# Tuning a minibinder against a Ruegeria MliC family protein

The target is an MliC family protein from Ruegeria, and the sequence shown may be a single domain of it. Its binding site spans several strands and their neighboring loops.

Target sequence: MTLVRSIAASLILASLGFAATAQIDILSVTFSCEDNTEIPVSYFNATDGSGAAAMVIDGELIAMRQAESGSGVRYISEGAEGTYTLRSKGWDALISYQASGNTAPEQLLLANCTSR

The starting minibinder, 79 residues long: QIEKLIKEILKLIKKLEKKLKKKVKKAKKDGDEEARKEYQKMLDHANNYENMLEIAAHQGGLSEETLQKIRETVLAMMQ

The binder's second helix supplies most of the interface. It runs from the target's Glu68 to Gly72 loop, across a hydrophobic patch of Leu27, Val29 and Tyr43, to Trp91, Ser115 and Arg116. Every structure and outcome here is computed, with nothing measured in a lab. Each trial is compared with the parent, the best design so far.

## Trial 1: His58 to Glu

Replacing His58 with Glu makes predicted binding much weaker. Late in the second helix, histidine lies against target Trp91, Ser115 and Arg116, hydrogen bonding to Trp91 and the Ser115 backbone. Glutamate only rests on Trp91, the pose shifts, and binder Arg36 loses its salt bridge to target Glu68. A flexible carboxylate seems a poor substitute for a flat, polar ring. The parent stays.

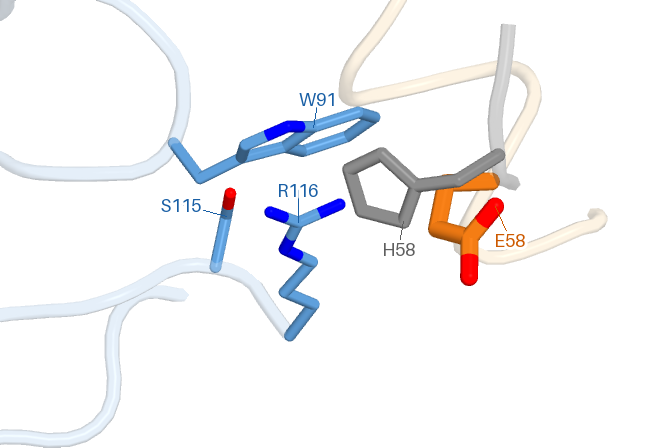
His58 to Glu, with the old side chain gray, the new one orange, and target Trp91, Ser115 and Arg116 blue. Each close-up shows one of several predicted models, with close polar atoms joined by dashes; only those that persist from model to model count as bonds in the text.

## Trial 2: Asn48 to Gln, Gly60 to Ala

With Asn48 changed to Gln and Gly60 to Ala, predicted affinity decreases sharply. Mid-helix Asn48 hydrogen bonds to target Gln66 and Tyr75, while the binder's loop residue Gly60 grazes target Leu27. The variant cannot be placed reliably, so contacts cannot explain the loss. Neither replacement is kept.

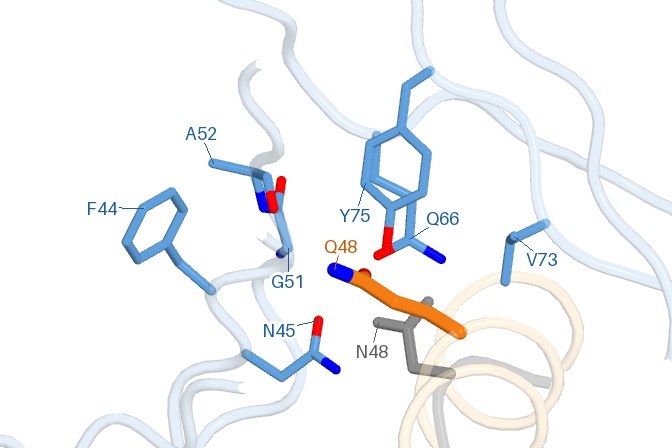
Asn48 to Gln, overlaid on the parent's pose near target Asn45, Gln66 and Tyr75.

## Trial 3: Gln59 to Leu

Gln59 to Leu is computed to be unfavorable. At the end of the second helix, glutamine meets target Val29 and hydrogen bonds to the Ser28 backbone. Leucine's side chain cannot form that bond and only brushes target Val29 and Ser115, which probably explains the cost. Gln59 remains.

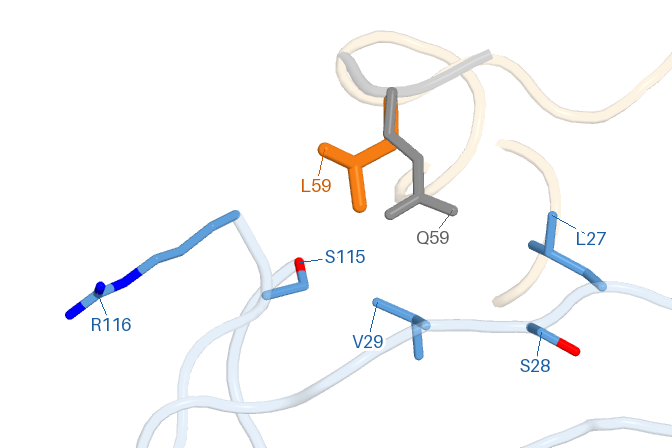
Gln59 to Leu beside target Ser28, Val29 and Ser115.

## Trial 4: Met52 to Gly, Leu62 to Asp

Pairing Met52 to Gly with Leu62 to Asp reduces predicted binding. From the second helix, methionine covers target Asp25, Ile26, Leu27 and Asn45, a surface glycine largely vacates. In the binder's loop, aspartate trades leucine's contact with target Leu27 for a negative charge near target Asp25. Lost packing and repulsion may both contribute, and the pair is discarded.

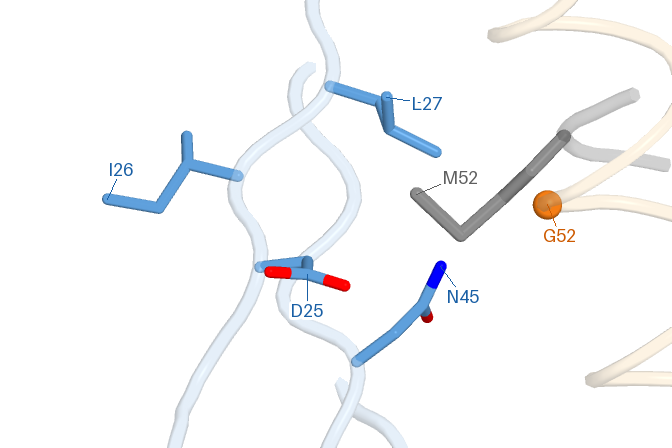
Met52 to Gly among target Asp25, Ile26, Leu27 and Asn45.

## Trial 5: Asn48 to Ser, Ile55 to Tyr

After Asn48 to Ser and Ile55 to Tyr, predicted binding is far weaker. Serine retains just the hydrogen bond to target Gln66. Ile55, on the second helix, sits in the target's hydrophobic patch, and tyrosine reaches further, to Phe31, Ser88, Gly90, Trp91 and Ser115. Meanwhile, binder His58 loses target Ser115 and Arg116. Tyrosine may crowd its neighbor, though either replacement could be responsible. The parent stands.

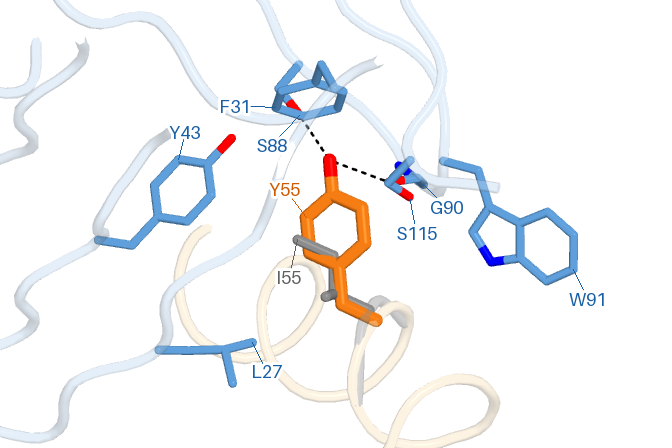
Ile55 to Tyr with target Phe31, Tyr43, Ser88, Trp91 and Ser115.

## Trial 6: Ala56 to Gly

Ala56 to Gly leaves predicted binding essentially unchanged. Either residue only skims target Leu27 from the second helix, so the methyl group seems to add little. Binder Met52 loses target Ile26, and binder His58 its hydrogen bond to target Trp91, without evident cost. The parent keeps Ala56.

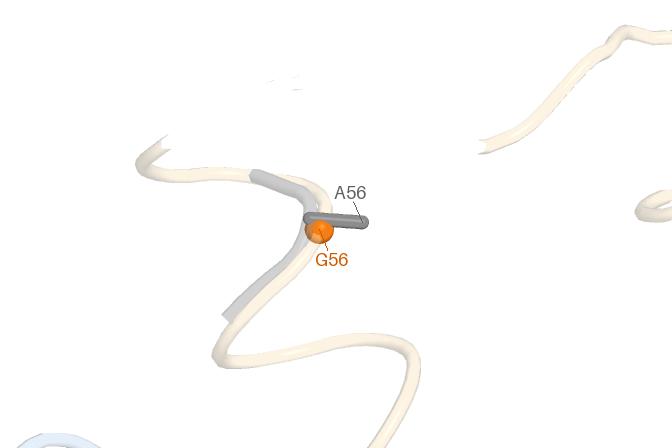
Ala56 to Gly, with no target residue near enough to draw.

## Trial 7: Asn48 to Phe

Changing Asn48 to Phe decreases predicted affinity. The ring leans on target Tyr43 and Asn45 but gives up the hydrogen bonds to Gln66 and Tyr75, and binder Ile55 loses target Tyr43. Bulk here may disturb the adjacent packing. The replacement is dropped.

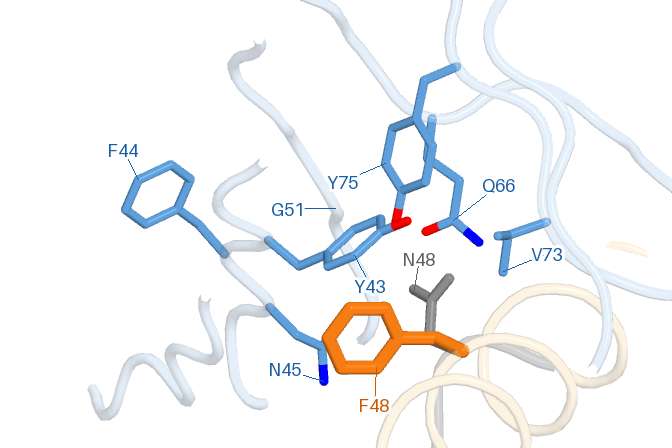
Asn48 to Phe near target Tyr43, Asn45, Gln66 and Tyr75.

## Trial 8: His58 to Tyr, Gly60 to Trp

Together, His58 to Tyr and Gly60 to Trp are computed to be strongly unfavorable. Tyrosine still touches target Trp91 but lacks histidine's hydrogen bonds and its contacts with target Ser115 and Arg116. The new tryptophan finds no stable partner, and the binder shifts. An aromatic ring alone may not suffice at position 58, although losing a flexible loop glycine could also matter. Neither is retained.

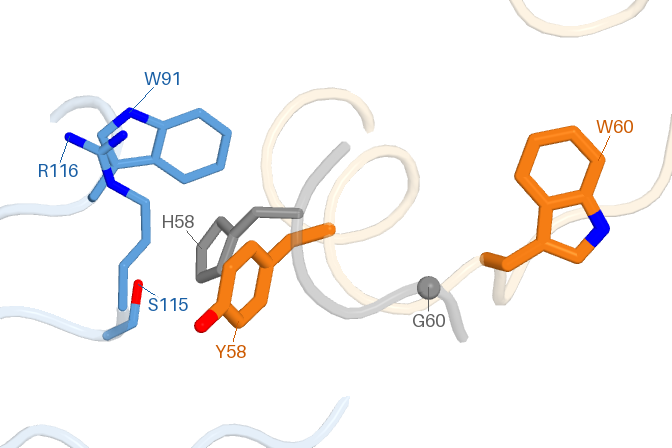
His58 to Tyr and Gly60 to Trp, with target Trp91, Ser115 and Arg116.

## Trial 9: Gln40 to Gly, Thr66 to Ala

Gln40 to Gly with Thr66 to Ala gives weaker predicted binding. Early in the second helix, glutamine lies along target Glu68 and hydrogen bonds to the Ser69 backbone. Glycine does neither and tends to destabilize helices. Position 66, on the third helix, remains marginally in contact with target Asp25. Gly40 is the likelier cause, but is not tested alone. The parent stays.

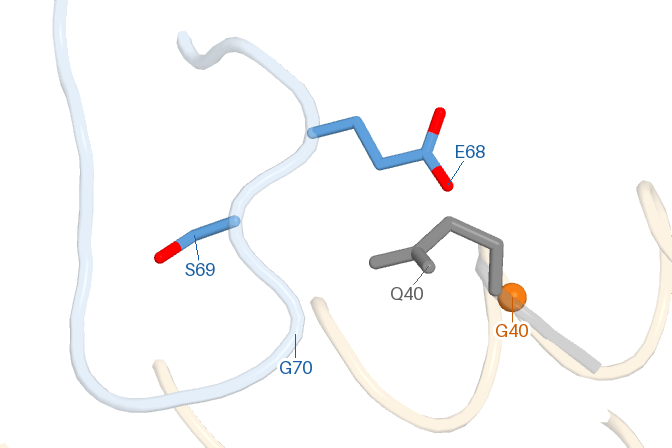
Gln40 to Gly beside target Glu68, Ser69 and Gly70.

## Trial 10: Ala56 to Leu, Lys69 to Arg

When Ala56 becomes Leu and Lys69 becomes Arg, predicted binding is reduced. Leucine settles against target Leu27, and the third-helix arginine gains a hydrogen bond to target Gln23 and a salt bridge to Asp25. However, binder Met52 and Ile55 lose target Ile26 and Tyr43, respectively, and binder His58 loses its hydrogen bond to target Trp91. Gains at the edge may come at the center's expense. The pair is set aside.

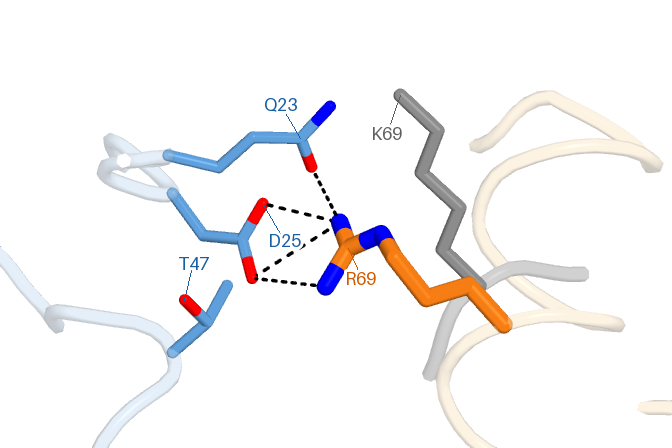
Lys69 to Arg near target Gln23, Asp25 and Thr47.

## Trial 11: Asp44 to Asn, Ile55 to Met

Combining Asp44 to Asn with Ile55 to Met decreases predicted affinity. Position 44, on the second helix, preserves its hydrogen bonds to target Gln66 and Ser69. Methionine extends to target Phe31, but binder His58 loses target Ser115. This echoes the Tyr55 variant and hints that longer side chains interfere with His58. Neither replacement carries forward.

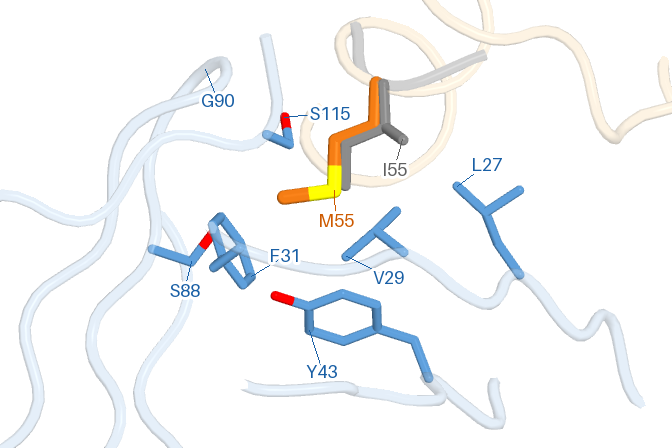
Ile55 to Met among target Leu27, Val29, Phe31 and Tyr43.

## Trial 12: Asn51 to Thr, Gln59 to Glu

Asn51 to Thr plus Gln59 to Glu greatly reduces predicted binding. In mid-helix, threonine stays against target Val73 but loses asparagine's hydrogen bond to Ser88. Glutamate leaves target Ser28 and Val29 for Ser115 and Arg116, where binder His58 loses packing. Competition between these neighbors is plausible, though the missing Ser88 bond may also count. The parent is retained.

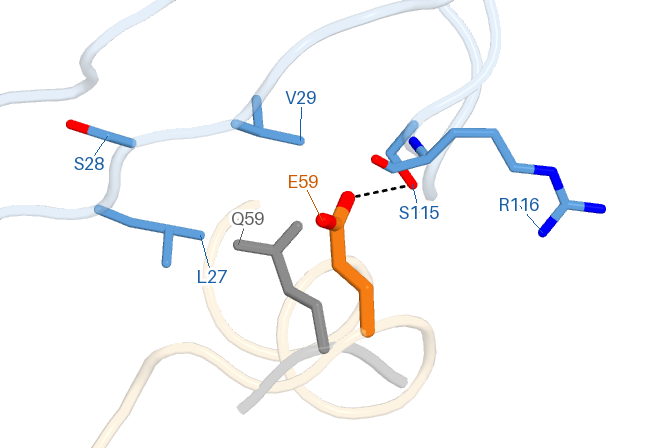
Gln59 to Glu with target Ser28, Val29, Ser115 and Arg116.

## Trial 13: His45 to Gln, Glu50 to Asp

With His45 changed to Gln and Glu50 to Asp, predicted binding is stronger. Both lie on the second helix. Glutamine touches target Gly49 as histidine does, and position 50 has no lasting target contact in either form. Binder Glu54 even loses a hydrogen bond to the target's Gly90 backbone, so the contacts do not explain the gain. Both replacements enter the new parent.

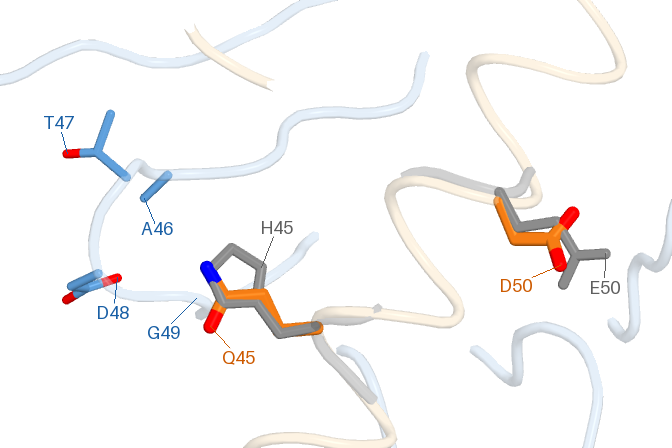
His45 to Gln and Glu50 to Asp, with target Ala46, Thr47, Asp48 and Gly49.

## Trial 14: Gln40 to Lys, Gln45 to Glu

Replacing Gln40 with Lys and Gln45 with Glu is computed to be highly unfavorable. In the parent, Gln40 engages target Glu68 and Ser69, and Gln45 meets target Gly49. Lysine near an acidic residue looks attractive on paper, but the variant has no trustworthy bound arrangement, leaving the cause unresolved. Both glutamines stay.

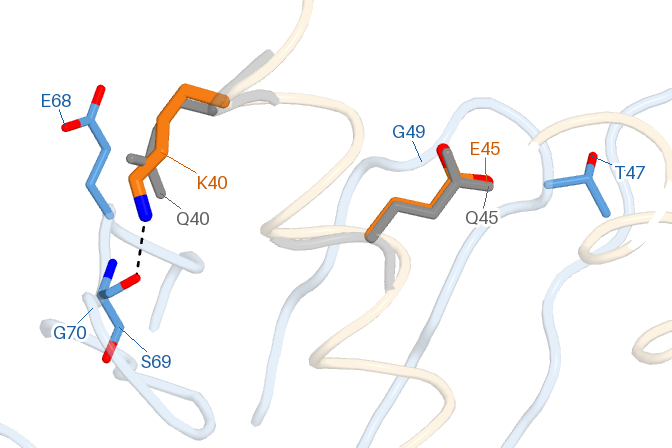
Gln40 to Lys and Gln45 to Glu, with target Gly49, Glu68 and Ser69.

## Trial 15: Asn48 to Gly

Changing Asn48 to Gly increases predicted affinity. In this parent, asparagine hydrogen bonds to target Asn45, Gln66 and Tyr75. Glycine bonds to Asn45 through its own backbone, and binder Met52 gains target Tyr43. Removing the side chain may let the helix seat better. That fits the losses with Gln and Phe, while the small Ser still has a side chain and is tested only alongside Tyr55. Gly48 joins the parent.

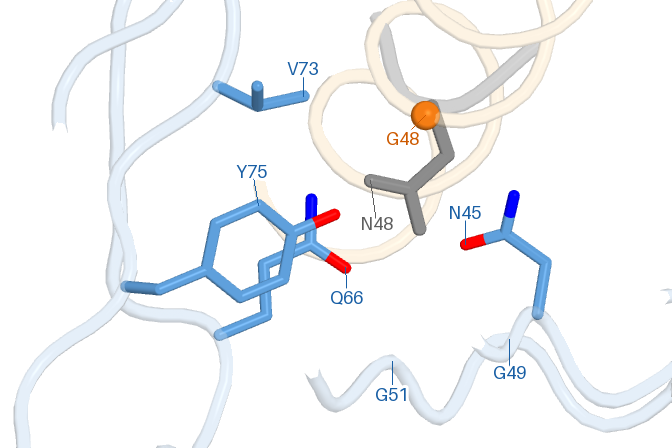
Asn48 to Gly near target Asn45, Gln66 and Tyr75.

## Trial 16: Ile55 to Met, His58 to Leu

Ile55 to Met with His58 to Leu makes predicted binding weaker. Methionine exchanges target Leu27 for Phe31. Leucine keeps contact with target Trp91 but loses Ser115, Arg116 and histidine's hydrogen bonds. Either change could explain the decrease, and neither is kept.

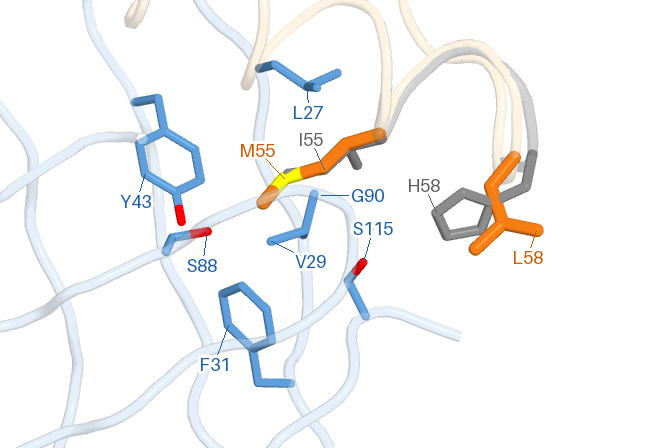
Ile55 to Met and His58 to Leu, with target Leu27, Phe31, Tyr43 and Ser115.

## The final design

The best design carries His45 to Gln, Asn48 to Gly and Glu50 to Asp. Its predicted binding is much stronger than the starting design's, and its interface is modelled with confidence.

Final sequence: QIEKLIKEILKLIKKLEKKLKKKVKKAKKDGDEEARKEYQKMLDQANGYDNMLEIAAHQGGLSEETLQKIRETVLAMMQ

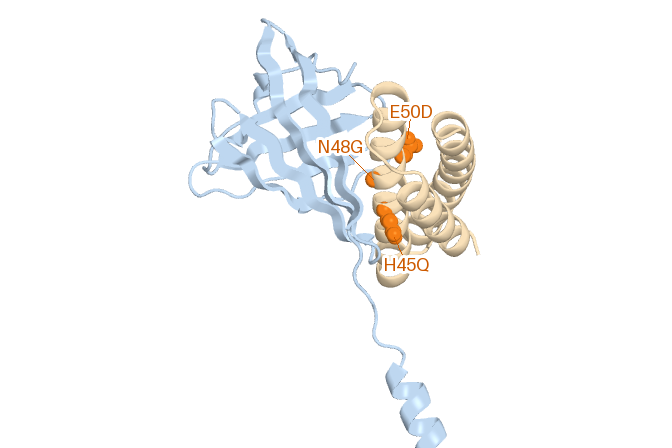
The final complex, with the target pale blue, the binder pale orange, and side chains that differ from the start as orange spheres.

## What this target wants from a binder

The predictions favor a helix with a hydrophobic center: binder Met52 and a compact, branched Ile55 over the target's Leu27, Val29 and Tyr43 patch, with binder Leu62 alongside. At binder position 48, they favor glycine, even at the cost of hydrogen bonds.

Polar side chains flank this center. Single replacements support the binder's His58 ring against target Trp91, Ser115 and Arg116, and its Gln59 amide at the target's Ser28 backbone. Paired replacements give less certain support to binder Gln40 and Asn51, which hydrogen bond to target Ser69 and Ser88. Binder Gln45 and Asp50 are favored as a pair.

The predictions argue against bulk at binder position 48 and, more tentatively, longer side chains at 55, replacing Gly60, or negative charge near target Asp25. Extra contacts deserve caution whenever they cost binder Ile55 or His58 their own.